Client: What is the target?

Consultant: An antibiotic biosynthesis monooxygenase from Actinomycetes, possibly just one domain of it. The site spans a helical face and the neighbouring strands and loop.

Client: The target sequence is: MQTSMRVRGQLVCRTPEELATVLEALPLHAELTRKEPGCVSFEVSRTEDPYVFDVDEVFVDASAYELHRQRLAASEWGRRTAGVERRYAVEESTHTDG

My starting design, an 86-residue minibinder, is: GERESESEEEREELREELRELEKVVREYQSSAGDISRRFLRLIRRFYSLAPRLPPDDIDLLAEALAAAFSQFLDRVARIRRRRRRR

Modelled complex:
Amino acid sequence: MQTSMRVRGQLVCRTPEELATVLEALPLHAELTRKEPGCVSFEVSRTEDPYVFDVDEVFVDASAYELHRQRLAASEWGRRTAGVERRYAVEESTHTDG
Amino acid sequence: GERESESEEEREELREELRELEKVVREYQSSAGDISRRFLRLIRRFYSLAPRLPPDDIDLLAEALAAAFSQFLDRVARIRRRRRRR
């Protein structure tokens, strides 16, 4: 039995410095996240507010999500964007082999 | 050849624009310390990022930089007015 994890929400920049940081660092962060073995998808899109980014991530299970969280905590992305507001919701979905 | 020469001219223009902006910021540095340093760093980041960004994101950062610069100048003007009154 597997429980997939989906993270949806917004990354909200408040300053030009935060915006520049996200624009600079997000491409590599997205690339590394998509290369994680347990990452099913990682999508970032723009909103009508140019300082706000929609984020939608899916991981195969809770263990994959936890490994992703550990990588973030140790990463330049994690350090440089620690002050950027995150409005995230984490959803679990159970999949049963049939 | 000609394409390389045109690209080099564009890079030289970018560097010259950065030097001019740095010059303005440095002239006000003694009057607005922390703000000058933050603005200078943001300018440098902008010119480093711009070649790698889509046009809409270049425009976005340029608008943000212009707004930051306006606030910098307003702050310097307030400092200069107070100094004249003393």

Consultant: All structures and effects on binding here are computational calls, not measurements. Your second and third helices face the target. Every swap is on the binder, and each variant is compared with the template, the best design so far.

Client: Ala64, in helix 3, rests on target Pro16. What is the expected effect of A64L?

Consultant: It is expected to diminish binding. No reliable pose emerges, perhaps because leucine is too long for this spot.

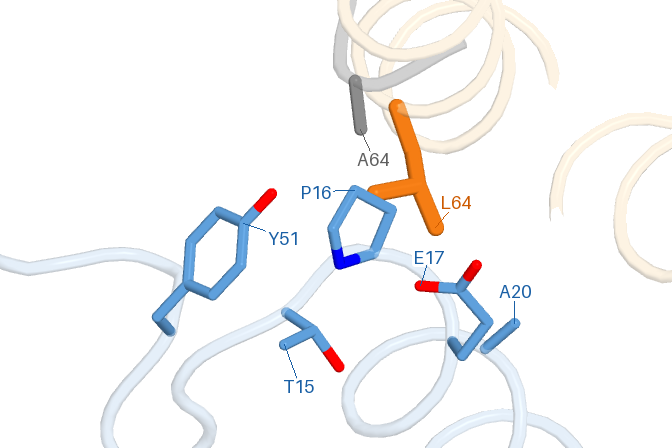
A64L near target Pro16 and Tyr51, with the old side chain gray, the new one orange and target residues blue. The close-ups each come from a single predicted structure, whose polar contacts are dashed; the discussion ignores those that don't recur across predictions.

Client: Leu42, in helix 2, contacts target Pro16 and Glu17; Leu60, in helix 3, contacts target Leu19 and Pro50. Does L42A/L60K make a weaker binder?

Consultant: Yes, it is predicted to be weaker, with no dependable pose. Trimming one leucine and putting a charge in place of the other could each cost hydrophobic contact.

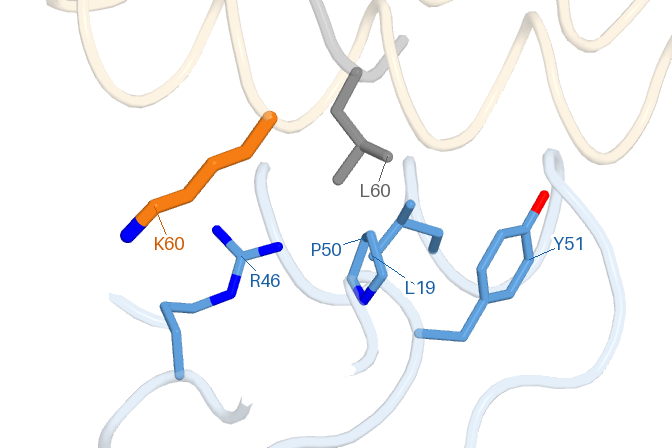
L60K beside target Leu19, Arg46 and Pro50.

Client: Asp57, in helix 3, touches target Leu23 and forms a salt bridge with target Arg46. Does D57F improve binding?

Consultant: Yes, the predicted gain is large, and this becomes the template. The pose shifts: binder Phe46, Leu49 and Leu60 gain target Ala20, Leu23 and Arg46 respectively, while helix 3 loses contacts with target Leu19 and Pro16. Phe57 itself only grazes Leu23, so the benefit may come from the reseating.

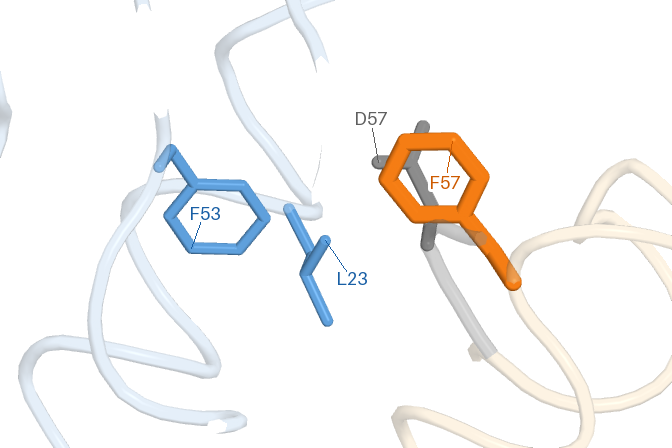
D57F with target Leu23 and Phe53.

Client: Leu60 now lies against target Leu23, Arg46 and Phe53, while Glu63, along the same helix, pairs with Arg46 and touches Pro50. Could L60M/E63Q weaken the interaction?

Consultant: Unlikely; it should strengthen it, so both swaps enter the template. Met60 contacts target Arg46, Pro50 and Phe53, and Gln63 keeps Pro50. Binder Asp59 takes over the salt bridge, and Phe57 reaches target Ser45. Flexible methionine may fit better, though neither swap can be credited alone.

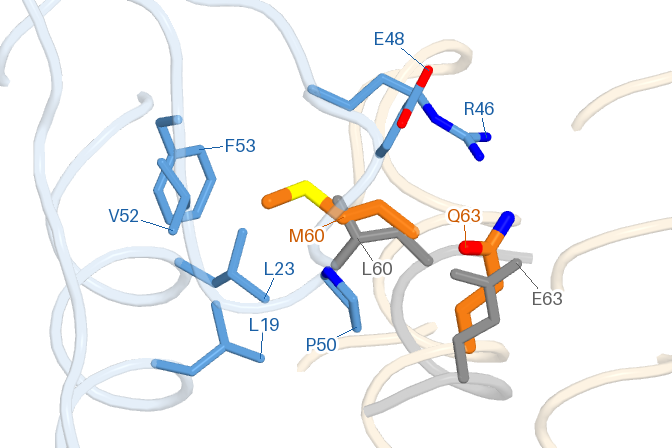
L60M/E63Q among target Arg46, Pro50 and Phe53.

Client: In helix 2, Arg45 touches target Ala20, hydrogen-bonds to Thr21 and forms a salt bridge with Glu24, despite the target's like-charged Arg80 nearby. Binder Phe46 also meets Ala20. Does R45K/F46W strengthen or weaken the grip?

Consultant: It weakens the predicted grip greatly, leaving no trustworthy pose. Lysine may not reproduce arginine's multiple bonds, or tryptophan may crowd Ala20.

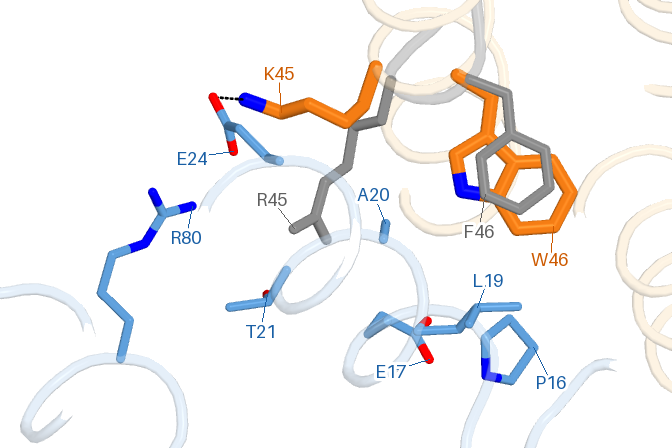
R45K/F46W facing target Ala20, Thr21 and Glu24.

Client: In this template, Phe57 nestles among target Leu23, Leu26, Val44, Ser45 and Phe53, and Ala68, further along helix 3, touches Pro16. How does F57I/A68Y affect the thermodynamic favourability of binding?

Consultant: It goes down sharply in the prediction, and the pose is uncertain. Isoleucine may underfill the ring's space, or tyrosine may be too bulky against Pro16.

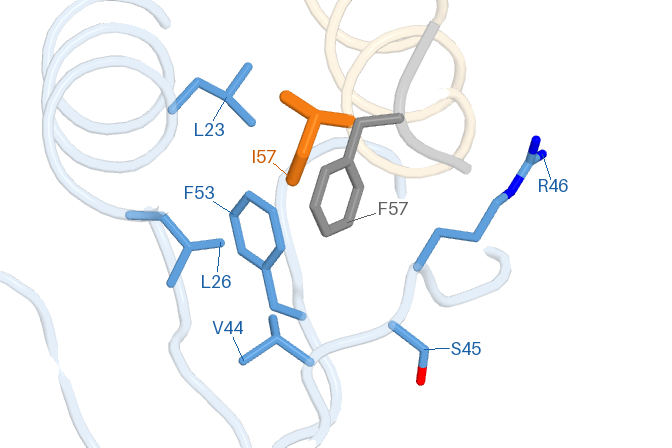
F57I among target Leu23, Leu26, Val44 and Phe53.

Client: In helix 2, Arg38 forms a salt bridge with target Glu17, and Leu49 covers target Ala20, Leu23 and Glu24. What should R38K/L49Q do?

Consultant: It is expected to diminish binding greatly, with no convincing pose. Lysine keeps the charge, so I suspect polar glutamine on a greasy patch, but the swaps are not separated.

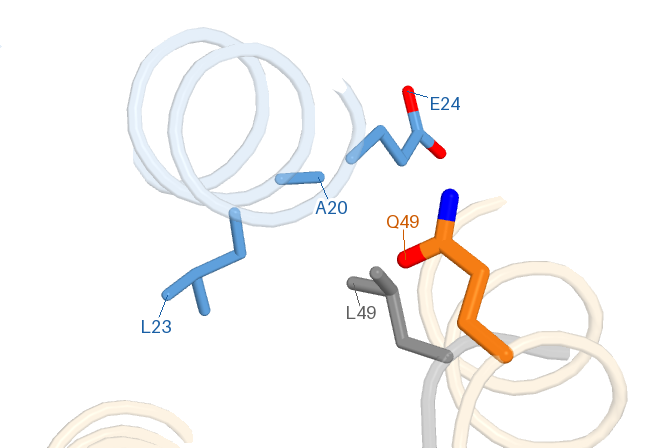
L49Q opposite target Ala20, Leu23 and Glu24.

Client: Phe57 fills its largely hydrophobic niche, and Asp59 pairs with target Arg46. Does F57M/D59N make a weaker binder?

Consultant: Yes, weaker as modelled. Met57 retains only target Leu23, and Asn59 holds no lasting contact. Binder Asp56 gains a backbone hydrogen bond to Arg46, but Arg45 loses target Ala20 and Met60 loses Pro50. Losing the ring, the charge or both could be responsible.

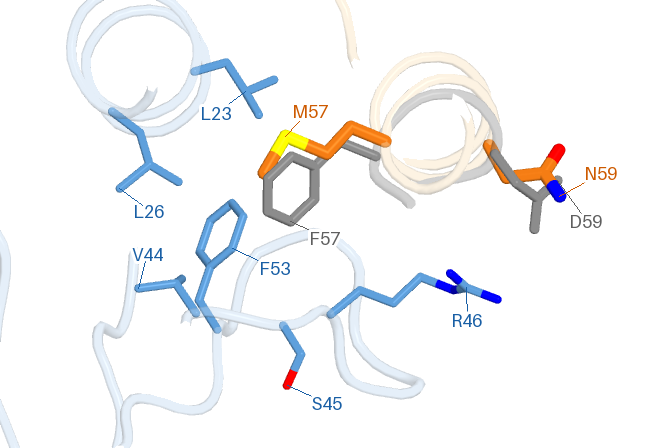
F57M/D59N near target Leu23, Arg46 and Phe53.

Client: Arg52, in the binder's loop, brushes target Glu24, while Met60 sits against target Arg46, Pro50 and Phe53. Does R52N/M60E improve binding?

Consultant: No, predicted binding is much worse, and no pose is reliable. Burying glutamate's charge seems the likelier cost, even beside an arginine, though Asn52 may contribute.

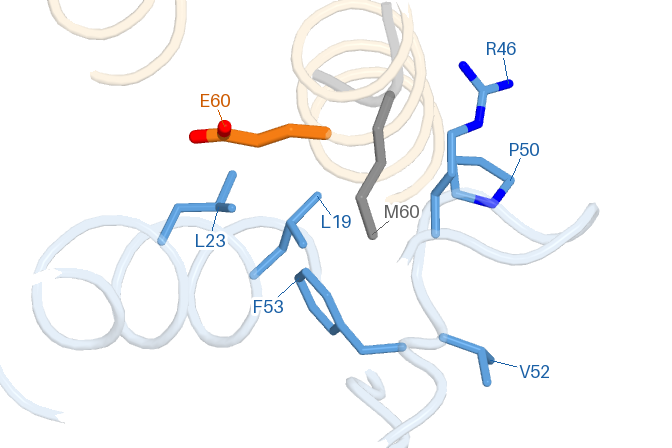
M60E near target Arg46, Pro50 and Phe53.

Client: Leu61, in helix 3, contacts target Leu23. Could L61Y weaken the interaction?

Consultant: Yes, it likely weakens it a great deal. Tyr61 touches target Leu23 and Pro27 and hydrogen-bonds to Leu23's backbone, but the pose shifts. Binder Arg45 loses Ala20 and Thr21, and Leu49 loses Leu23. The larger ring seems to gain contacts at helix 2's expense.

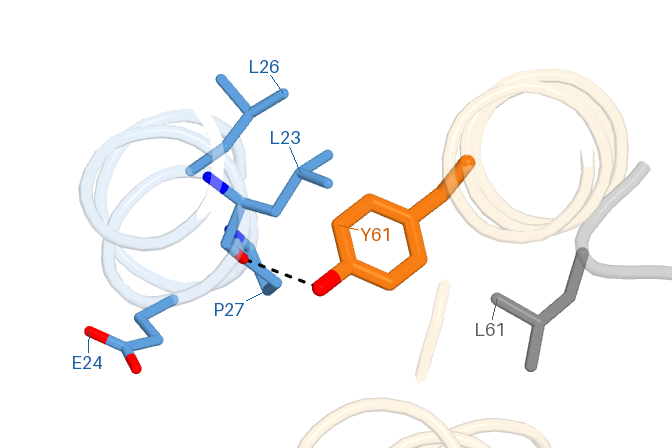
L61Y beside target Leu23 and Pro27.

Client: Take Met60 alone, against target Arg46, Pro50 and Phe53. Does M60Q strengthen or weaken the grip?

Consultant: It weakens it markedly in the model. The binder adopts a different pose, with Gln60 on target Ser45 and Arg46, hydrogen-bonded to the latter's backbone. Glutamine is about methionine's size, which suggests this position needs a nonpolar side chain.

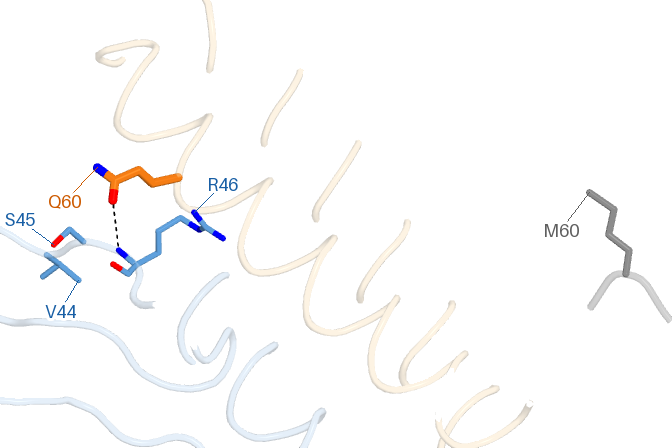
M60Q with target Val44, Ser45 and Arg46.

Client: Asp56, early in helix 3, only skims target Arg46. How does D56Y affect the favourability of binding?

Consultant: The computed favourability goes down. Tyr56 makes just glancing contact with target Val44 and Arg46, while binder Phe57 loses Val44 and Ser45. The added ring may unsettle its neighbour.

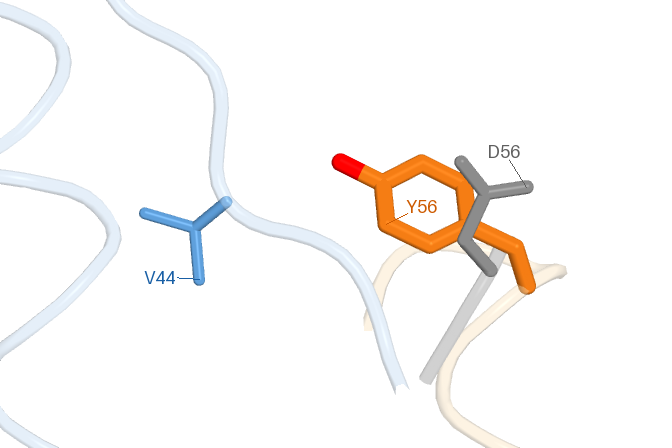
D56Y near target Val44.

Client: Arg45 engages target Ala20, Thr21 and Glu24, and Gln63 touches target Pro50. What is the expected effect of R45H/Q63M?

Consultant: Binding is expected to diminish greatly. Met63 keeps Pro50, and binder Ala64 gains target Leu19. His45 keeps Ala20, but loses Thr21 and has only a hydrogen bond to Glu24. That thinner polar network is the probable cause, though it is not isolated.

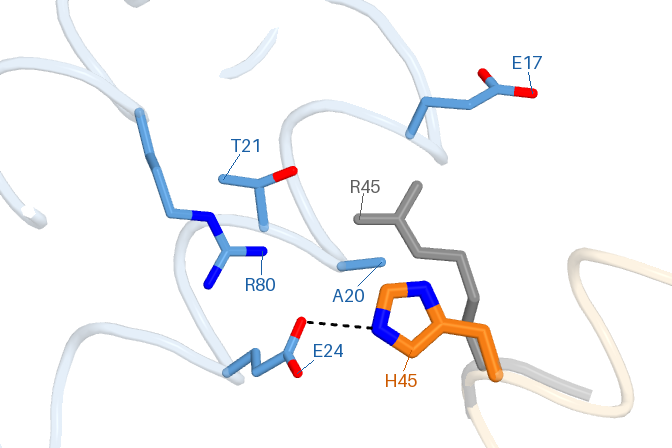
R45H facing target Ala20, Thr21 and Glu24.

Client: With Arg45 making those same contacts, does R45Y alone make a weaker binder?

Consultant: Yes, far weaker by prediction, with no credible pose. Together with the lysine and histidine variants, this suggests that arginine's long, charged side chain is especially suited to bridging target Thr21 and Glu24.

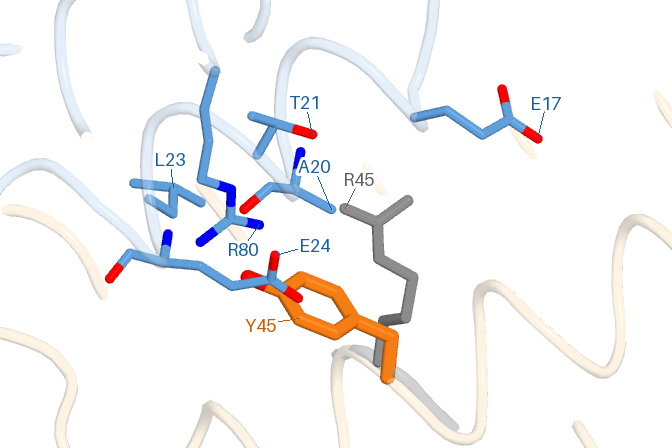
R45Y near target Thr21, Glu24 and Arg80.

Client: Asp56 skims target Arg46, and Ala64 hardly reaches target Leu19, Pro50 and Tyr51. Does D56Q/A64V improve binding?

Consultant: Yes, predicted binding improves, and both swaps join the template. Gln56 still just brushes Arg46, whereas Val64 settles against target Pro16, Leu19, Pro50 and Tyr51, although binder Ala68 loses Pro16. Compact valine plausibly fills a hollow, but Gln56 may also help. The earlier leucine was longer and sat in a different template.

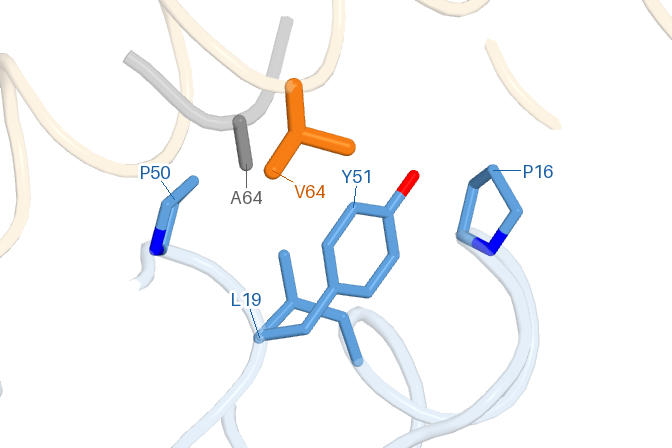
A64V among target Pro16, Leu19, Pro50 and Tyr51.

Client: Leu53, in the binder's loop, lightly touches target Leu23. Could L53R weaken the interaction?

Consultant: Yes, it likely weakens it severely, and no pose holds up. So faint a contact hardly explains that; a charge may be unwelcome beside Leu23, or the leucine may support the loop.

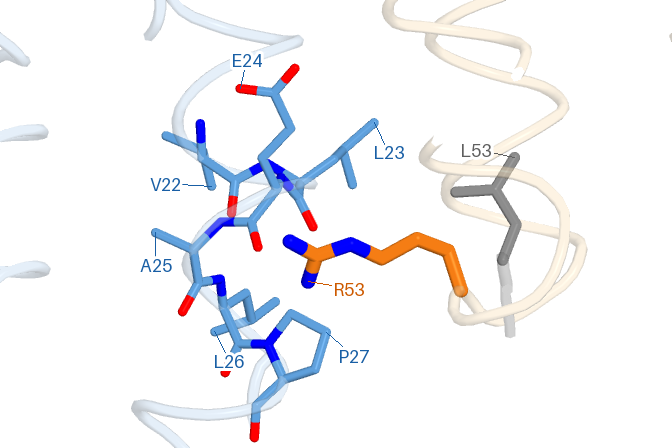
L53R near target Leu23, Glu24 and Leu26.

Client: Ala67, in helix 3, has no consistent contact with the target. Does A67I strengthen or weaken the grip?

Consultant: It strengthens the predicted grip and is carried forward. Ile67 lies against target Tyr51, probably extending the hydrophobic interface. Binder Ala68 regains Pro16, and Gln56 now touches target Ser45 and hydrogen-bonds to Arg46's backbone.

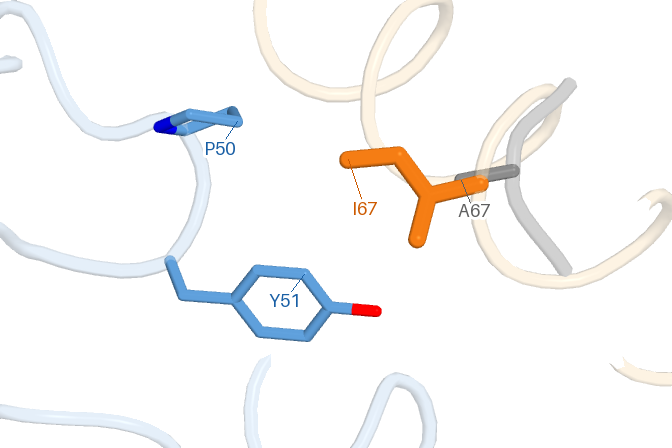
A67I beside target Pro50 and Tyr51.

Client: Which design is best overall?

Consultant: The one carrying D56Q/D57F/L60M/E63Q/A64V/A67I. It is predicted to bind far better than the start, with a confidently modelled interface.

Its sequence is: GERESESEEEREELREELRELEKVVREYQSSAGDISRRFLRLIRRFYSLAPRLPPQFIDMLAQVLAIAFSQFLDRVARIRRRRRRR

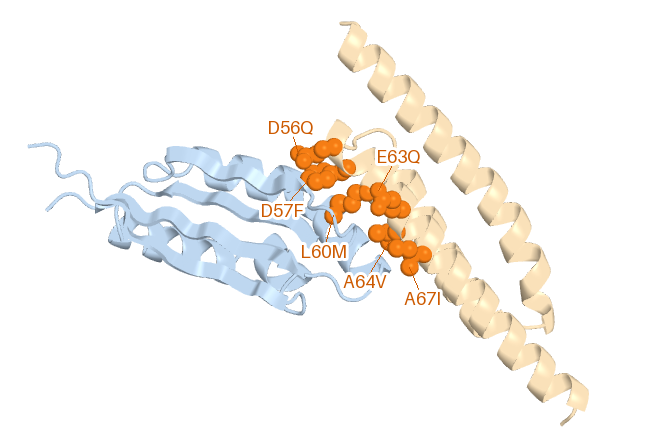
The final complex, with the target pale blue, the binder pale orange and side chains that differ from the start as orange spheres.

Client: What does this target want from a binder?

Consultant: The predictions favor a hydrophobic stripe along binder helix 3: an aromatic ring at 57 against target Leu23, Leu26 and Phe53, flexible nonpolar methionine at 60 against Leu19, Pro50 and Phe53, compact valine at 64 between Pro16 and Tyr51, and isoleucine at 67 on Tyr51. Binder Leu42, Phe46, Leu49 and Leu53 cover the target's helical face.

Around that core, they favor binder Arg45 bonding to target Thr21 and Glu24. The best design also pairs binder Arg38 with target Glu17, and binder Asp59 and Gln56 with target Arg46.

They disfavor replacing Arg45, polar side chains at 60, arginine at 53, tyrosine at 56 or 61 and, in the starting design, leucine at 64. Less certainly, since the evidence comes from paired swaps, avoid removing the ring at 57, making 49 polar or enlarging 46 or 68.